Interviewer: The target is a ryanodine receptor Ryr domain-containing protein: MNSVTEIAKIAHEANRAYCETIGDYSQDTWTCCEQWQRDSAINGVKAIGAEIVTRPEQSHENWLKEKEETGWVWGPDKVPSKKLHPCMVPFDKLPKNQQMKDRLFFTIVTTLLGR

The starting binder is a nanobody: QVQLVESGGGMVQPGGSLRLSCAASGFTLSKHYNSWVRRAPGKGPEWVSTIEPKDGSTSYADSVKGRFTISRDNAKNTLYLQMNSLKPEDTALYYCATDLEEYGQARTHWGQGTQVTVSS

The two are predicted to dock like this:
């Protein structure tokens, strides 16, 4: 039986390994990362399990809505003082490595939940 | 378990000062972008100020430059907004906000807000 915590750990470690392939070494191991990050992964698994999240794109769509409501617009670099963010685009226009992070998490979680 | 709790709001006359605090728990403030955002009556959210995680660089909306100062006490895990030379148009519910990049749901975390009222 795969517990929510076991699924979250597997998804976290898969994300960390993927990040390293694209030059991002900022992710800590499951054991060493801060509790909020473990909680985030656990909550992500729960949201998929409860069918609140049913598509990999939904995380970005929710983020995009929040940013639009607070006045952010697209810019080539993240500049909070001008509310510019390069990811203020539809999911299918994100860089492929950004899309992959959401697809990877969703795919691992749904597979381990038996879907 | 991520929490942001604002305090320090109140009523003040034009020209007065207030210092807002935002106590953070469940994460390390200094590792993330931290912002103050306000909502005036009947208005949408307005960005006020941001402090950056790395070098602590600060930025301000034009409407508050020279009057407001954002700062962070890393030992207390607390964000501050010093507000001087307050004007009636500064009347708003003030929130602290932190961007945490969460799995599957990257989002901004907000406190409950603290009310600032500037009137004579």
């Amino acid at each position: 039986m795969n517990s929510v915590t076991e699924i979250a750990k597997i998804a976290h470690e898969a994300n960390r390994a993927y990040c390293e392939t694209i030059g991002d070494y900022s992710q800590d191991t499951w054991t060493c990362c801060e509790q909020w990050q473990r909680d985030s992964a656990i909550n992500g698994v729960k949201a998929i399990g409860a069918e609140i999240v049913t598509r990999p794109e939904q995380s970005h769509e929710n983020w995009l809505k929040e940013k639009e409501e607070t006045g952010w617009v697209w810019g080539p670099d993240k500049v909070p003082s001008k509310k510019l963010h390069p990811c203020m685009v539809p999911f299918d226009k994100l860089p492929k490595n950004q899309q992959m992070k959401d697809r990877l998490f969703f795919t691992i979680v749904t597979t381990l939940l038996g879907r | 378990q991520v929490q942001l709790v604002e305090s320090g709001g109140g009523m003040v006359q034009p020209g007065g000062s207030l210092r807002l605090s935002c106590a953070a728990s469940g994460f390390t403030l200094s590792k993330h972008y931290n912002s103050w955002v306000r909502r005036a009556p009947g208005k949408g959210p307005e960005w006020v100020s941001t402090i950056e995680p790395k070098d602590g660089s600060t930025s301000y909306a034009d409407s508050v430059k020279g009057r407001f100062t954002i700062s962070r006490d890393n030992a207390k895990n607390t964000l501050y907004l010093q507000m001087n030379s307050l004007k009636p148009e500064d009347t708003a519910l003030y929130y602290c906000a932190t961007d945490l990049e969460e799995y599957g749901q990257a989002r901004t975390h907000w406190g409950q807000g603290t009310q600032v009222t500037v009137s004579s």

Where do they meet?

Designer: Binder CDR3 lies against target helices around H12, S40 and K67, CDR1 reaches target E34 and W36, and the framework meets target T70 and the loop around S81. All structures and binding effects here are predicted, not measured. Numbering is sequential along each chain, not by an antibody scheme.

Interviewer: Take T28Y, Y103V and R107Y. Binder T28 hydrogen-bonds to target E34, Y103 to target H12, and R107 grazes target W63 and E66. Is that mutant worth keeping?

Designer: No, predicted binding declines from the baseline, our best design so far. No reliable pose emerges, and no single swap can be blamed.

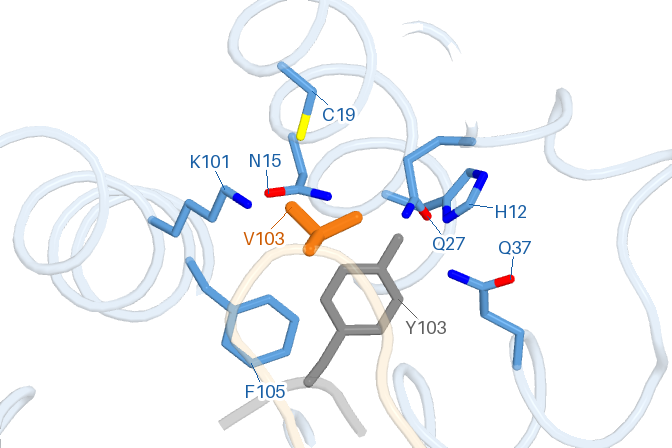
Y103V overlaid on the baseline pose near target H12, N15 and F105, with the old side chain gray, the new orange and target residues blue. Each close-up shows one of several predicted models, with close polar atoms joined by dashes; the text counts only contacts that most of the models share.

Interviewer: In CDR3, L100 rests on target W36, Y103 on target F105, and G104 brushes target S59. True or false: L100M, Y103I and G104N together would outperform the baseline.

Designer: False, they are expected to underperform. The pose is uncertain, so contacts cannot explain why.

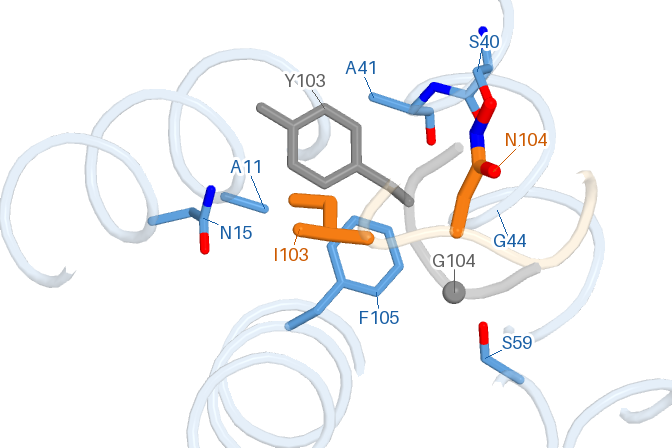
Y103I and G104N with target N15, S40, G44 and F105.

Interviewer: In CDR1, F27 lies against target W36 and T28 bonds to target E34. True or false: with F27Y and T28A, the nanobody binds less well.

Designer: False, modelled binding is about equal, so the baseline stays. Y27 still meets target W36. Target E34 loses its salt bridge to binder K31 but hydrogen-bonds to binder H32 and the A28 backbone, which may compensate.

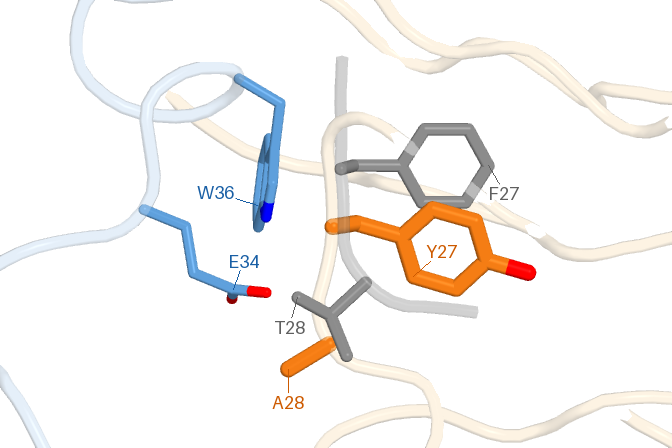
F27Y and T28A with target E34 and W36.

Interviewer: Binder Y103 nestles among target H12, N15, S40, A41 and F105. Would Y103R alone be worth adopting?

Designer: No, computed binding falls, with no dependable pose. A flexible, charged chain probably substitutes poorly for an aromatic ring here.

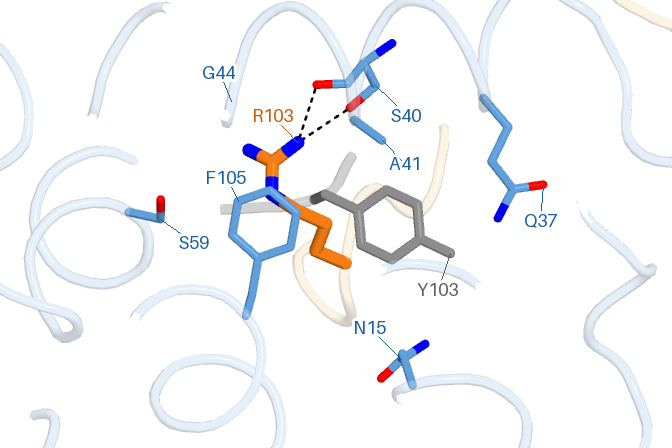
Y103R with target N15, S40, A41 and F105.

Interviewer: Binder F27 touches target W36, and binder S59, in CDR2, touches target S81. Would F27M with S59Y beat the baseline?

Designer: No, it is predicted to do worse. Its placement is unresolved, and either swap could be responsible.

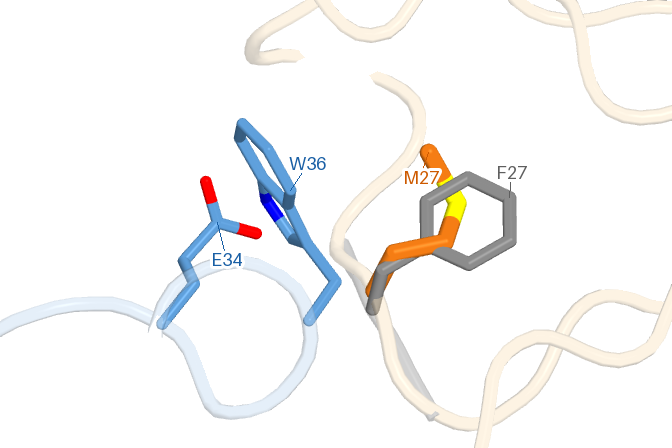
F27M with target E34 and W36.

Interviewer: Y103N puts a small amide in place of the tyrosine that bonds to target H12. True or false: it binds less well.

Designer: True in the prediction, again without a trustworthy pose. Asparagine can hydrogen-bond, but likely lacks tyrosine's reach and packing surface.

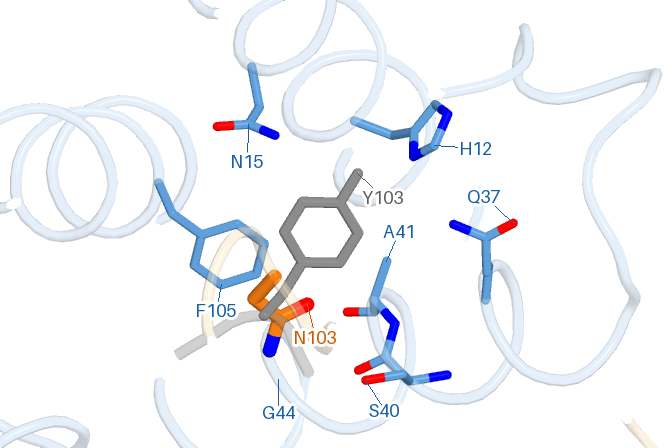
Y103N with target H12, N15 and F105.

Interviewer: Binder S35 has no steady contact, G104 skims target S59, and T108 hydrogen-bonds to target K67. Are S35Y, G104I and T108K worth keeping?

Designer: Yes, predicted binding improves, making this the baseline. The pose shifts: Y35 meets target W72 and K83, I104 meets target G44, V53 and F105, and K108 has no stable partner. Added nonpolar packing may outweigh the lost hydrogen bond, though the swaps' effects cannot be separated.

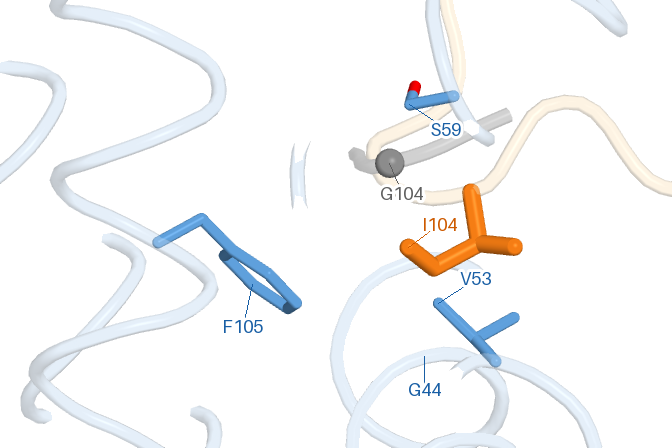
G104I with target G44, V53, S59 and F105.

Interviewer: Y35, in CDR1, now leans on target W72 and K83. True or false: Y35I would outperform this baseline.

Designer: False, it is computed to underperform. Isoleucine touches both residues, but binder T50 loses its hydrogen bond to the target S81 backbone. Perhaps the branched side chain disturbs the fit against that loop.

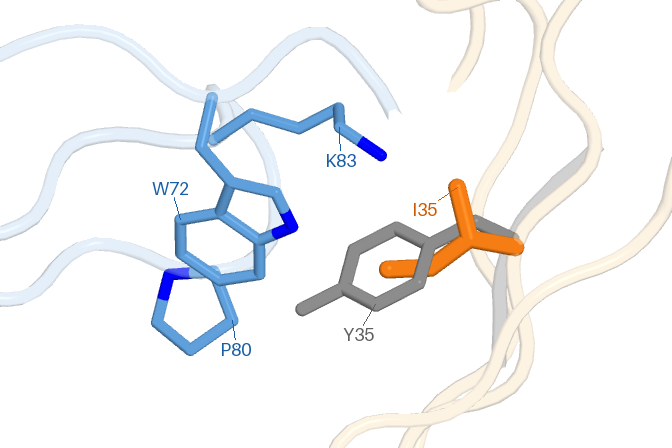
Y35I with target W72, P80 and K83.

Interviewer: Y35S removes that same ring, and R107Y replaces an arginine grazing target W36 and E66. Does the pair bind less well?

Designer: No, it is predicted to bind better and becomes the baseline. S35 hydrogen-bonds to target K83, Y107 only brushes target E66, and binder E101 gains a salt bridge to target K67. Those polar links may help. Neither swap earns sole credit, but the ring at 35 appears dispensable.

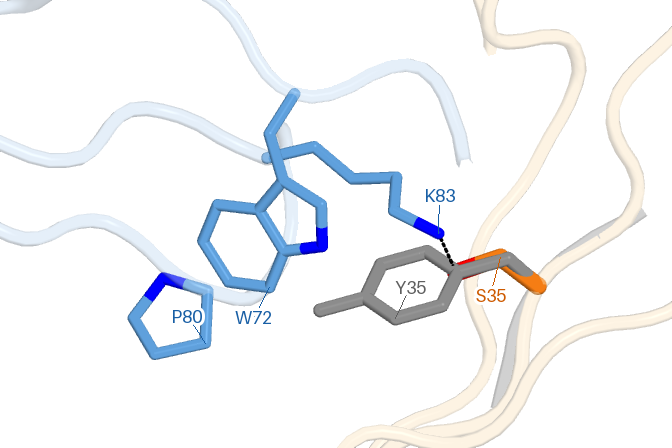
Y35S with target W72, P80 and K83.

Interviewer: Binder L100 sits against target W36. Would L100I be worth adopting?

Designer: No, expected binding declines. I100 still touches target W36, while backbone hydrogen bonds rearrange further along CDR3. Branching nearer the backbone may reshape the loop unfavorably.

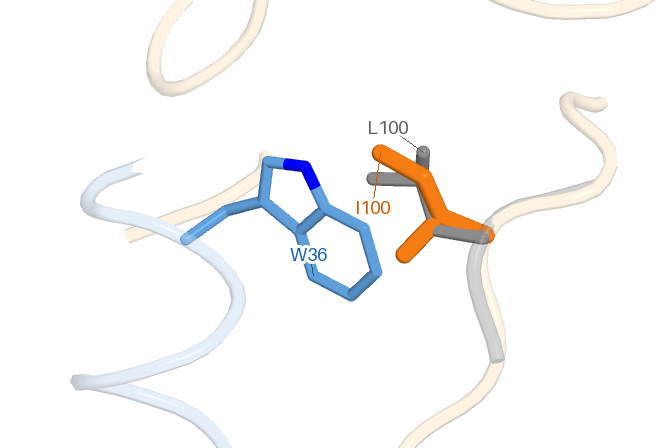
L100I with target W36.

Interviewer: Binder F27 also contacts target W36. True or false: F27N would beat the baseline.

Designer: False, predicted binding is far worse, with no credible pose. Since tyrosine was tolerated in an earlier pair, the target tryptophan probably favors an aromatic neighbor.

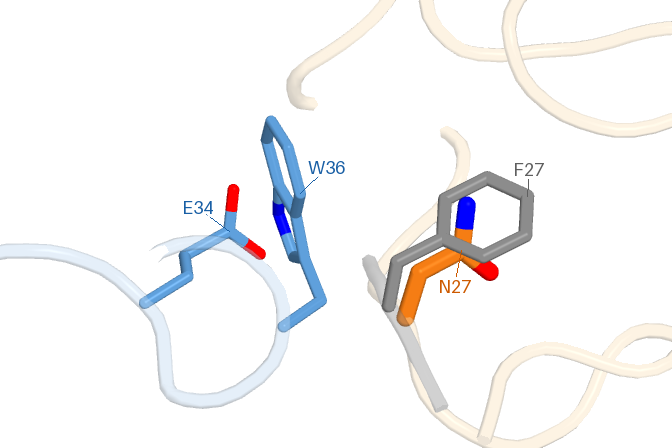
F27N overlaid on the baseline pose beside target E34 and W36.

Interviewer: Binder Y33 covers target P80 and S81, while E101 hydrogen-bonds to target W63 and pairs with target K67. True or false: Y33W with E101D binds less well.

Designer: True, as modelled. W33 keeps its partners, but D101 only skims target W36, W63 and K78. The shorter acid seemingly cannot reach far enough to keep those bonds, although W33 could contribute too.

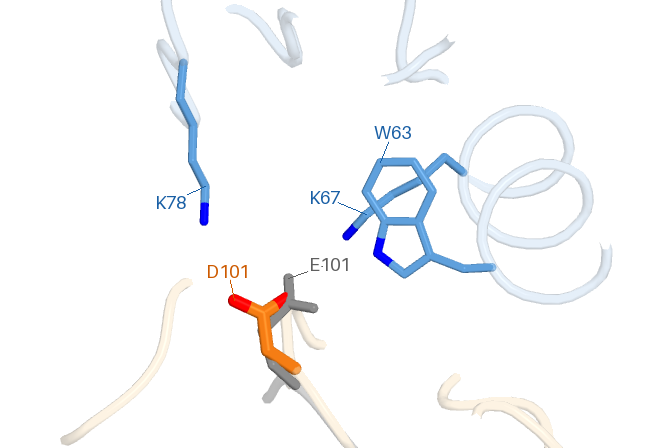
E101D with target W63, K67 and K78.

Interviewer: A106, in CDR3, makes no lasting contact. Is A106L worth keeping?

Designer: Yes, computed binding improves, and this becomes the baseline. Leucine reaches target N43 and A47, plausibly burying helix surface that alanine is too short to cover.

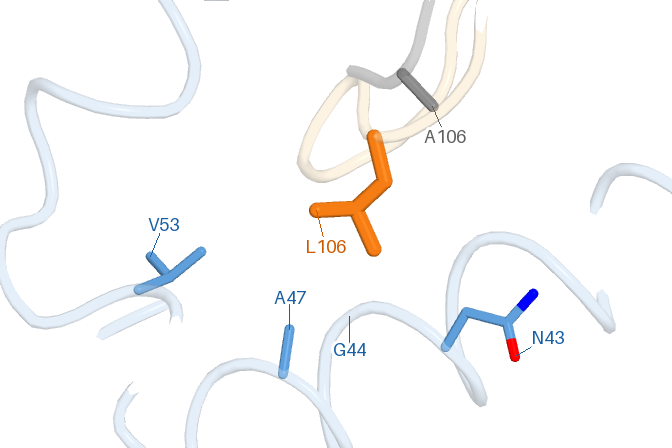
A106L with target N43, G44, A47 and V53.

Interviewer: Binder T50 bonds to the target S81 backbone, I104 touches target G44 and F105, and L106 touches target N43 and A47. Would T50D, I104R and L106F together outperform the baseline?

Designer: No, they are predicted to do far worse, and the pose is undetermined. New charges or extra bulk may be unwelcome in these close contacts.

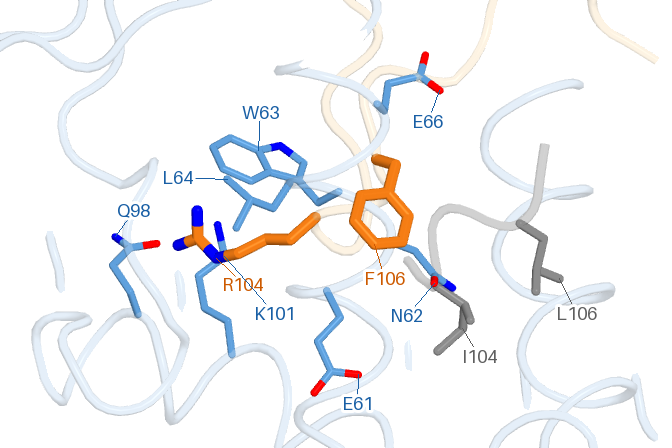
I104R and L106F overlaid on the baseline pose, with target N62, W63 and E66.

Interviewer: Binder Y33 rests on target P80 and S81, binder S59 also meets that serine, and T98 has no steady partner. True or false: Y33Q, S59R and T98S weaken binding.

Designer: True, by a large predicted margin. The pose moves, none of the new residues holds a contact, and links to target K83, T70 and E69 are lost. Giving up the packing on the target loop is a likely cause.

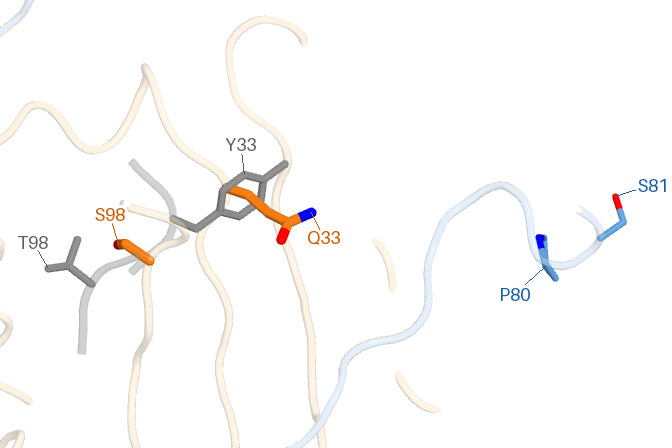
Y33Q and T98S with target P80 and S81.

Interviewer: Binder Y103 now hydrogen-bonds to target H12 and N15, while I104 presses on target G44 and F105. Would Y103F with I104G be worth adopting?

Designer: No, modelled binding drops steeply. F103 touches target N15 and F105 without hydrogen bonds, G104 makes no stable contact, and L106 leaves target A47. Losing the hydroxyl and losing the nonpolar bulk may both matter.

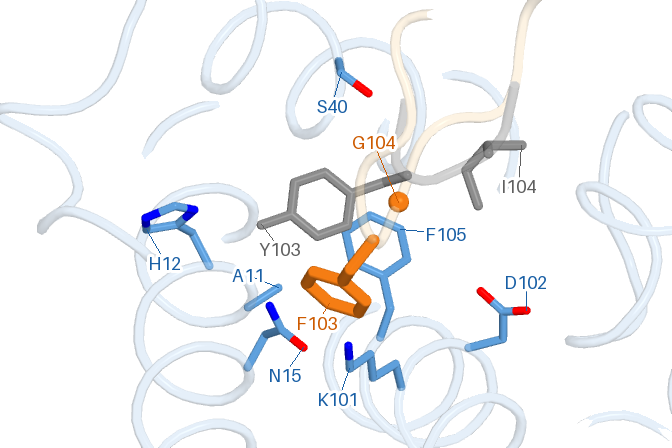
Y103F and I104G with target H12, N15, S40 and F105.

Interviewer: Binder Q105 lies along target N62, W63 and E66. True or false: Q105V would outperform the baseline.

Designer: False, it is expected to underperform. Valine keeps those neighbors, but the I104 backbone loses its hydrogen bond to target N62, perhaps because branching constrains the loop.

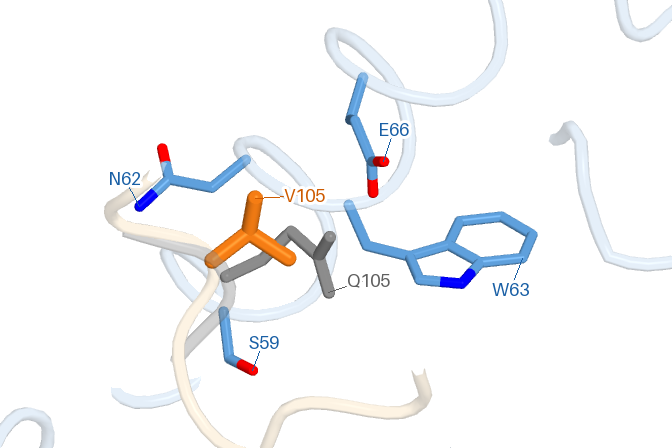
Q105V with target S59, N62, W63 and E66.

Interviewer: Which design is best overall?

Designer: The one carrying G104I, A106L, R107Y and T108K, with position 35 back to serine. Its modelled interface is confident, and it is predicted to bind far better than the start: QVQLVESGGGMVQPGGSLRLSCAASGFTLSKHYNSWVRRAPGKGPEWVSTIEPKDGSTSYADSVKGRFTISRDNAKNTLYLQMNSLKPEDTALYYCATDLEEYIQLYKHWGQGTQVTVSS

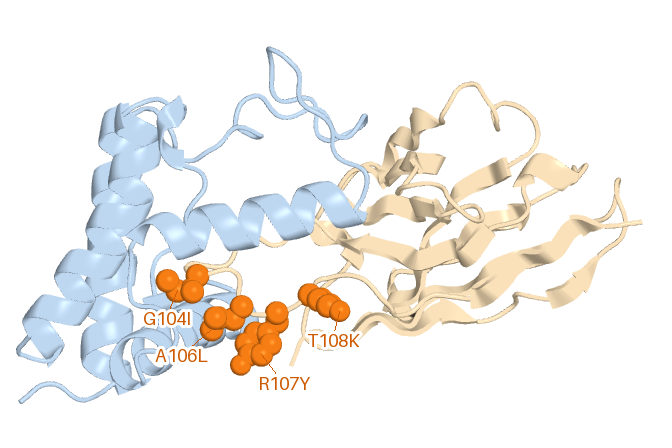
The final complex, target pale blue and binder pale orange, with side chains that differ from the start as orange spheres.

Interviewer: What does this target want from a binder?

Designer: The predictions favor a CDR3 with tyrosine at 103, its ring packed and its hydroxyl available to target H12 and N15. Beside it they favor aliphatic side chains: leucine at 106 against target N43 and A47, and probably isoleucine at 104 against target G44 and F105. Y107, which ends up against target N43, and K108 come along without separate evidence of benefit.

Elsewhere they favor an aromatic at 27 and leucine at 100 against target W36. Grouped swaps suggest keeping glutamate at 101 for target W63 and K67, and binder Y33, S35, T50 and S59 along the target loop from P80 to K83.

They argue against replacing Y103, putting a small polar residue at 27, and probably against charge or glycine at 104. Isoleucine at 35 or 100 and valine at 105 are also disfavored: each keeps its neighbors, yet predicted binding falls.